# Editing a nanobody against an EF-Tu/IF-2/RF-3 family GTPase

The target is an EF-Tu/IF-2/RF-3 family GTPase from Eubacteriales, possibly just one domain of it.

Target sequence: MRLFDFLKKTKTDVELYYEEREKQERNASSFCNFGENETFRLTVQDAFSIFGRGTVVVGKIEYGTIKVGDILTLQRIDGTSREVSVMRIELFRKMVNTASAGENVGILLGEIGRNQVGKEDILIK

Starting nanobody, numbered sequentially along the chain: EVQLVESGGGTVQPGGSLRLSCEVSGTNISGRSTGWDRQAPGKQRELVATILGDDFTYYADSVKGRFAISRDKDKNTVYLEMNNLKPEDTAVYYCDVAELFVENPGAGTSWGQGTQVTVSS

Every structure and every effect on binding described here comes from computation, not from an experiment.

## G31T and L52V

Q: Binder G31 in CDR1 grazes target I50, while binder L52 in CDR2 rests against target F48 and V58. Is the G31T/L52V candidate a weaker or stronger partner than the starting design?

A: Stronger, by prediction, and both edits are kept. T31 lightly contacts target F48, S49 and I50, and V52 retains target F48. Binder S33 gains a hydrogen bond to target R93 and binder D54 a salt bridge to target K119, while binder D37 loses its bridge to R93. The loops may settle more favorably, but neither edit can be credited alone.

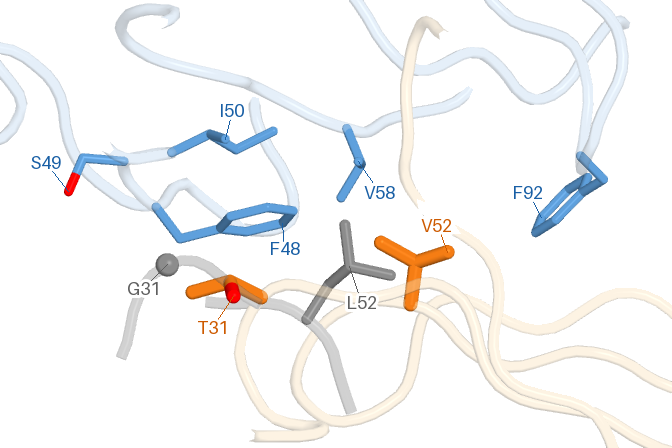
L52V and G31T, with old side chains in gray, new ones in orange, and target F48, S49, I50, V58 and F92 in blue. Throughout, dashed lines are the polar contacts of just the one model drawn; the text counts only contacts that most of the models share.

## Y58N

Q: Binder Y58 in CDR2 lies against target F92. In which direction, if any, does Y58N move binding?

A: Upward: predicted binding improves, and the edit joins the best design so far. N58 keeps the F92 contact and adds a hydrogen bond to the backbone of target N104. Binder L47 and T50 gain contacts on the target's F92–R93 loop. A compact polar side chain probably lets the surfaces approach more closely.

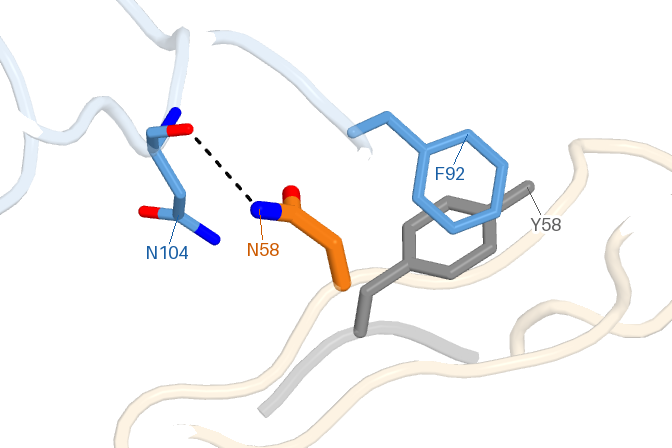
Y58N beside target F92 and N104.

## D55I

Q: Binder D55 in CDR2 hydrogen-bonds to target Q45 through both backbone and side chain. Does D55I improve complementarity at the interface?

A: No, modelled binding worsens, so D55 stays. I55 makes no lasting contact, and binder F56 also loses touch with target Q45. A branched hydrocarbon seems poorly suited to this polar spot, giving up hydrogen bonds with nothing in return.

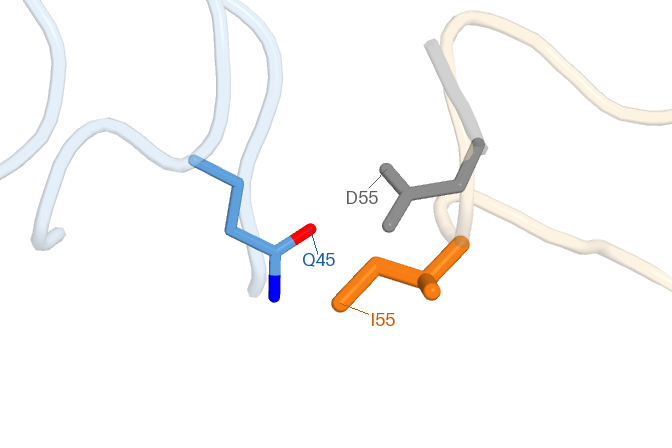
D55I with target Q45.

## Y59F

Q: Binder Y59 in CDR2 only brushes target F92. Does Y59F make a weaker or stronger partner?

A: Apparently neither: predicted binding is about the same, and Y59 remains. F59 brushes the same residue, suggesting that the tyrosine hydroxyl contributes little.

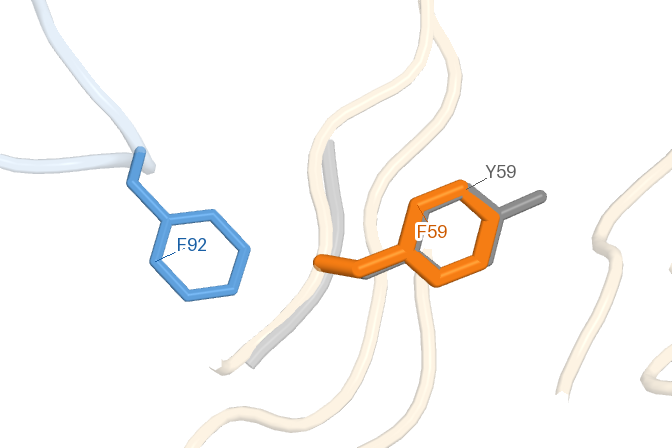
Y59F with target F92.

## S30N and G35E

Q: In the binder's CDR1, S30 has no consistent target contact and G35 just reaches target R93. Which way, if either, does binding shift with S30N and G35E?

A: Downward: computed binding deteriorates, and both edits are dropped. N30 remains out of contact. E35 forms a salt bridge with target R93, but binder S33, D96 and A98 all lose their interactions with that arginine. The glutamate may compete with established partners, although its effect is not isolated from that of S30N.

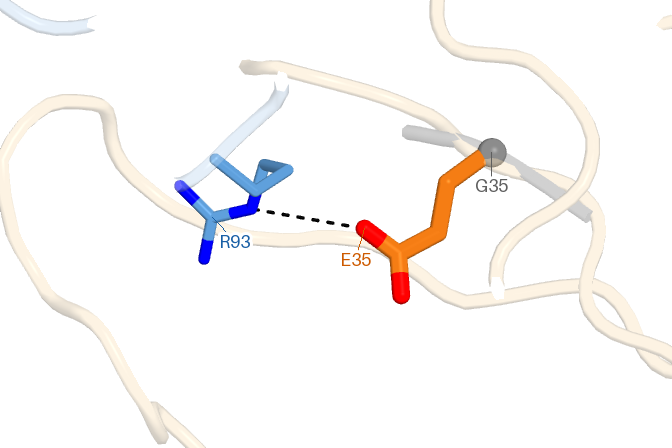
G35E with target R93.

## N58D and E103D

Q: Binder N58 contacts target F92 and hydrogen-bonds to the backbone of target N104. Binder E103 in CDR3 forms a salt bridge with target R88. Do N58D and E103D improve the fit?

A: No, predicted binding is essentially unchanged, and neither edit is kept. D58 holds on to target F92 without the hydrogen bond, and the shorter D103 loses the bridge and merely skims target M95. Gains elsewhere, including binder T31 against target F48, may compensate. Neither lost bond appears indispensable.

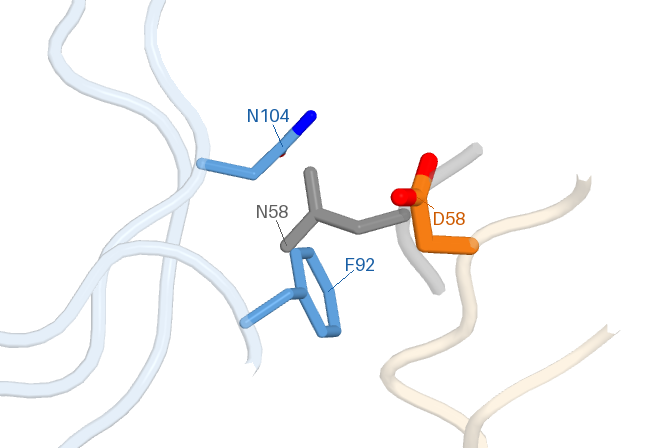
N58D with target F92 and N104.

## L100D

Q: Binder L100 in CDR3 sits against target I50 and makes a backbone hydrogen bond to target R53. Is the L100D candidate a weaker or stronger partner?

A: Weaker, the prediction suggests, so L100 stays. D100 finds no stable contact, and binder F101 loses its hydrogen bond to target R53 and its contact with target R88. A carboxylate is costly to remove from water and probably cannot replace leucine against a hydrophobic side chain.

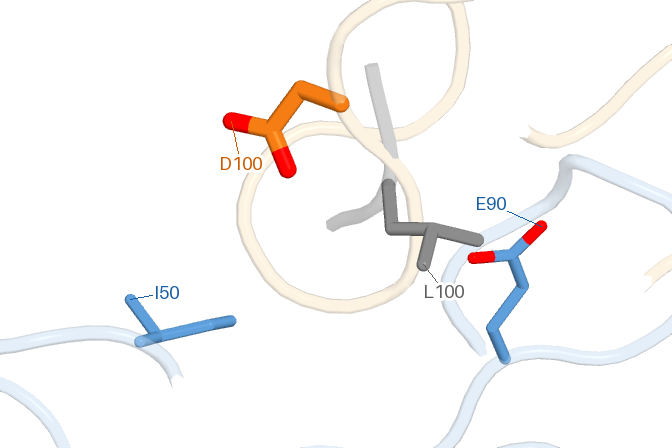
L100D with target I50 and E90.

## N58L

Q: Binder N58 lies against target F92 and hydrogen-bonds to the target backbone at N104. What is the direction of any change in binding with N58L?

A: Sharply downward: predicted binding is far worse, and N58 is retained. L58 touches both target residues, but its side chain cannot hydrogen-bond. Binder L47 loses target F92 and R93, and binder S33 loses its bond to R93. Since aspartate is tolerated without the N104 bond, at least alongside E103D, that bond is unlikely to be the whole explanation. The site seems to prefer small polar residues to leucine or tyrosine.

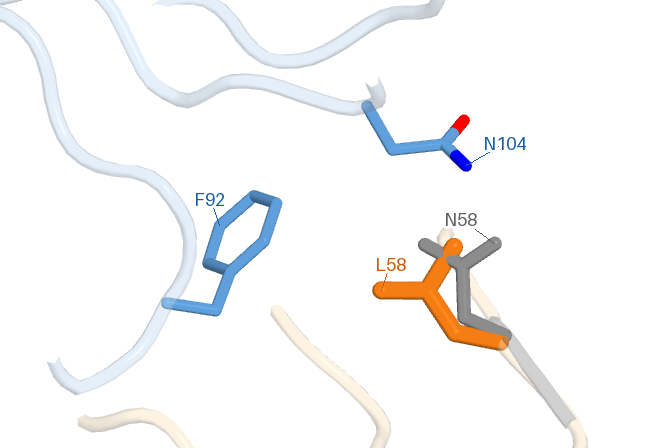
N58L with target F92 and N104, the old binder laid onto the new pose.

## D96Y

Q: Binder D96 in CDR3 forms a salt bridge with target R93. Does D96Y make the surfaces more complementary?

A: No, computed binding worsens, and the edit is discarded. Y96 leans on R93 but cannot balance its charge. The pose shifts: binder D37 picks up a bridge to R93, while binder S33 and T57 lose hydrogen bonds to target R93 and N104, respectively. The bulky ring probably disturbs the arrangement around the arginine.

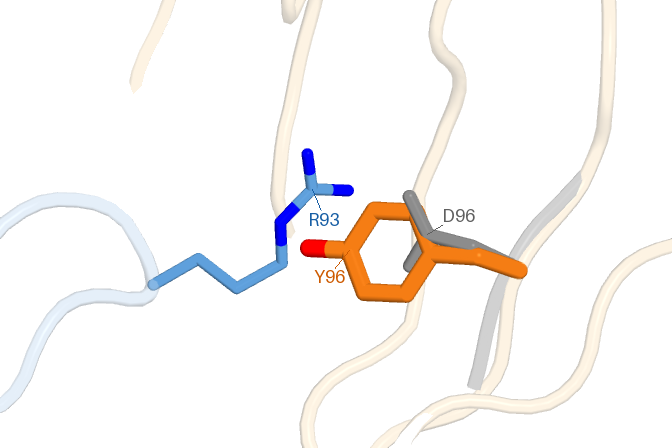
D96Y with target R93, the old binder superimposed on the new pose.

## V102T

Q: Binder V102 in CDR3 makes glancing contact with target R53, E90 and M95. Does V102T yield a weaker or stronger partner?

A: Neither, as modelled, so V102 remains. Threonine is similar in shape and makes the same faint contacts, and its hydroxyl apparently finds no useful partner.

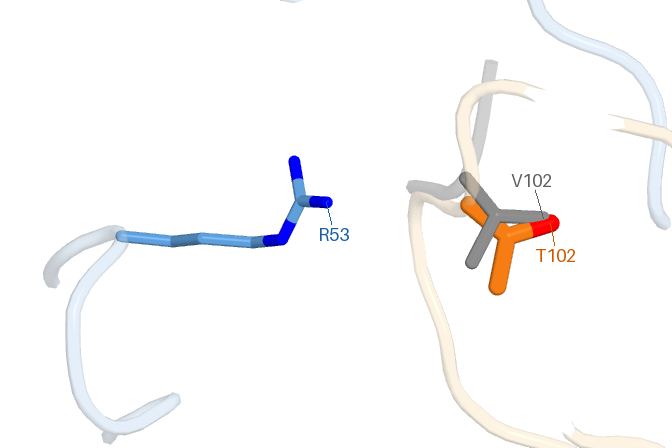
V102T with target R53.

## F101R

Q: Binder F101 in CDR3 nestles among target V56, R88, I89, E90, M95, G106, I107 and L108, with backbone hydrogen bonds to target R53 and E90. Which way, if either, does F101R move binding?

A: Downward: binding is predicted to deteriorate, and F101 stays. R101 leaves this pocket and meets target F51 instead, while binder V102 takes over some of the vacated contacts. Binder D54 also loses its bridge to target K119. Despite the nearby target E90, the largely nonpolar pocket seems to suit an aromatic ring better than a positive charge.

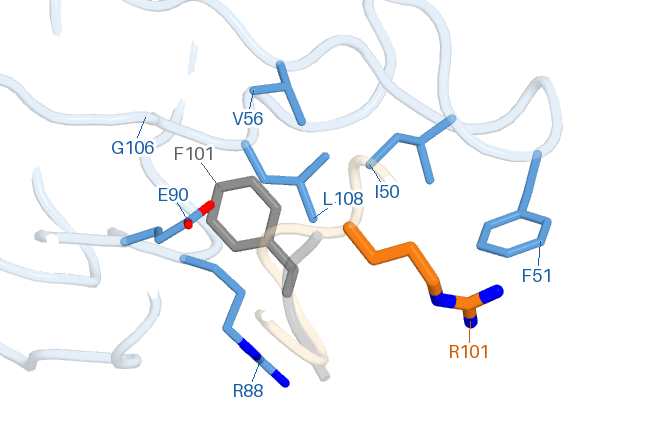
F101R with target I50, F51, V56, R88, E90, G106 and L108.

## E99D

Q: Binder E99 in CDR3 has no persistent contact with the target. Does E99D improve complementarity?

A: No, modelled binding is about the same, and E99 is retained. D99 is equally unengaged, so shortening the side chain while keeping its charge probably matters little.

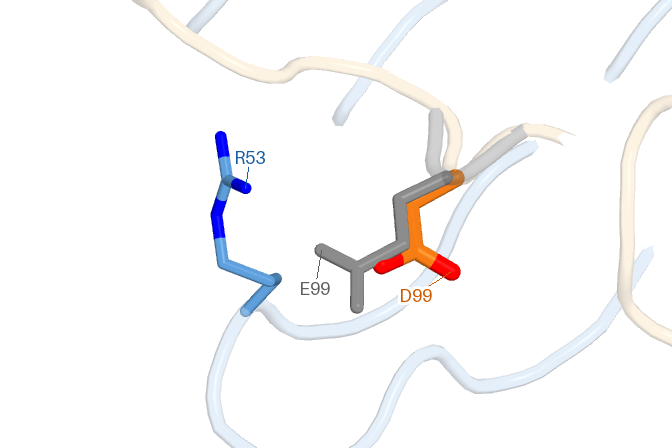
E99D with target R53.

## T34W

Q: Binder T34 in CDR1 makes a backbone hydrogen bond to target R93. Is the T34W candidate a weaker or stronger partner?

A: Apparently neither, going by the prediction, and the edit is not adopted. W34 only grazes R93, while neighboring binder S33 gains a backbone hydrogen bond to it. One bond may simply replace the other, with the large ring adding little.

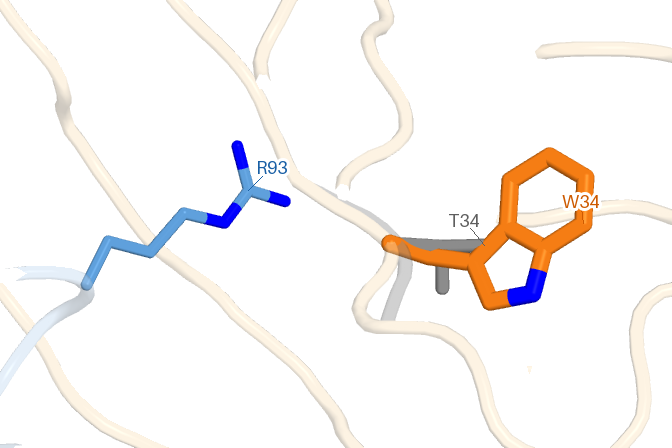
T34W with target R93, the old binder overlaid on the new pose.

## T50I and Y59L

Q: In the binder's CDR2, T50 rests against target F92 and R93, and Y59 skims F92. In which direction, if any, do T50I and Y59L change binding?

A: There is no clear change in predicted binding, and neither edit is carried forward. Binder I50 and L59 reproduce the old contacts. Binder S33 gains a backbone hydrogen bond to target R93 as binder T57 loses one to target N104, possibly an even trade.

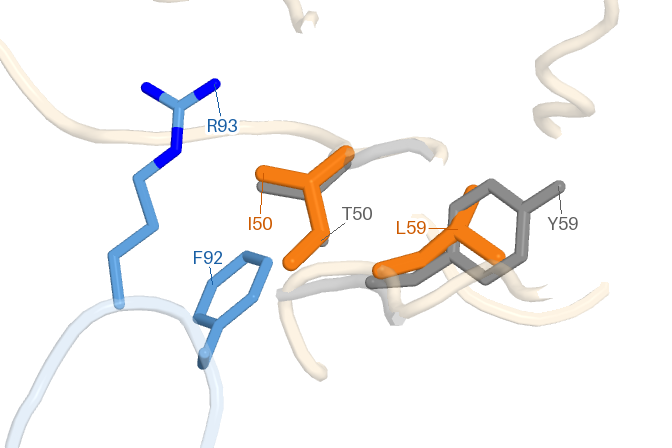
T50I and Y59L with target F92 and R93, the old binder laid onto the new pose.

## D55S and F101K

Q: Binder D55 hydrogen-bonds to target Q45, and binder F101 fills the pocket around target V56, I89 and L108. Do D55S and F101K improve the match with the target?

A: No, computed binding worsens, and the best design so far stands. S55 preserves the bonds to Q45, but K101 has no settled contact. New contacts from binder V102 and P105 do not make up the difference. The edits are not separated here, though the resemblance to F101R points to the lost ring as the likelier cause.

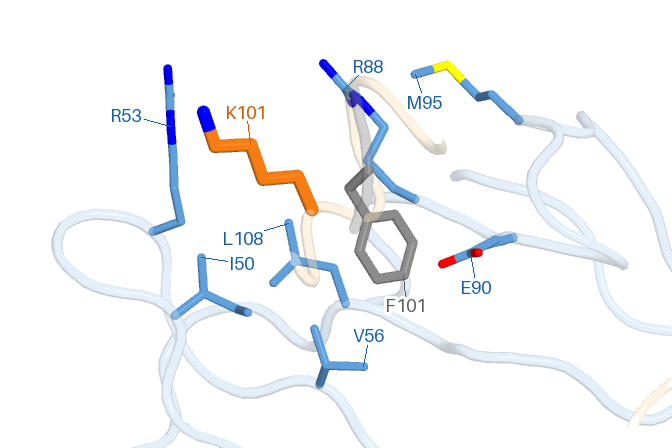
F101K with target I50, R53, V56, R88, E90, M95 and L108.

## F56V

Q: Binder F56 in CDR2 lies across target Q45, V58, G59, N104 and V105. Does F56V make a weaker or stronger partner?

A: Stronger, according to the prediction, and the edit is kept. Binder V56 still meets target Q45, V58 and N104. Binder T31, S33 and V52 gain contacts with target F48, R93 and V58, respectively. The smaller side chain may let CDR1 and CDR2 sit closer, outweighing losses that include the hydrogen bonds from binder D55 to target Q45.

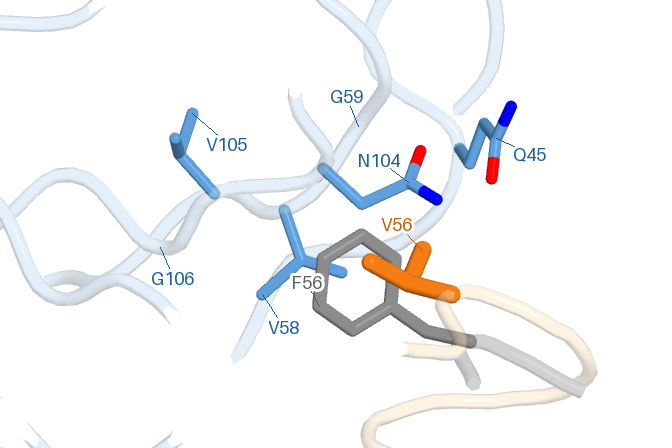
F56V with target Q45, V58, G59, N104, V105 and G106.

## The design with G31T, L52V, F56V and Y58N

The best design overall carries these four edits. It is predicted to bind far better than the starting nanobody, and its interface is modelled with confidence.

Final sequence: EVQLVESGGGTVQPGGSLRLSCEVSGTNISTRSTGWDRQAPGKQRELVATIVGDDVTNYADSVKGRFAISRDKDKNTVYLEMNNLKPEDTAVYYCDVAELFVENPGAGTSWGQGTQVTVSS

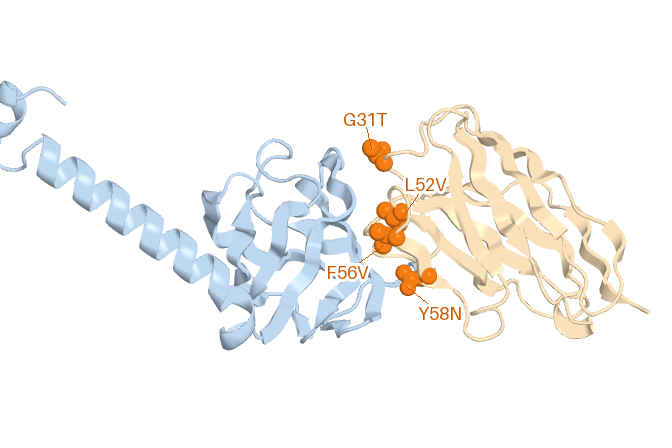
The whole final complex, with the target in pale blue, the binder in pale orange and the side chains that differ from the start as orange spheres.

## What this target wants from a binder

The predictions favor hydrophobic CDR3 residues against the target's strands. Binder F101 supplies an aromatic ring for the pocket around target V56, I89 and L108, and binder L100 covers target F48 and I50. Every candidate with a charge at either position fares worse.

On the target's F92–R93 loop, they favor a small acid at binder position 96 to pair with the arginine, supported by a hydrogen bond from binder S33 and contacts from binder L47, T50 and A98. A bulky ring at 96 is best avoided, and probably a competing acid at 35 as well.

In the binder's CDR2, the favored side chains are compact: valine over phenylalanine at 56, and a small polar residue at 58, where asparagine reaches the target backbone and leucine is especially costly. Binder V52 and T31, favored as a pair, meet target F48. At binder position 55, aspartate is preferred to isoleucine. Binder D54, K73 and E103 add salt bridges to target K119, D46 and R88, respectively, though the last appears dispensable.

The edits tried at binder positions 34, 50, 59, 99 and 102 make little predicted difference. Overall, the predictions favor preserving the hydrophobic CDR3 contacts and the network around target R93 while trimming bulk from CDR2.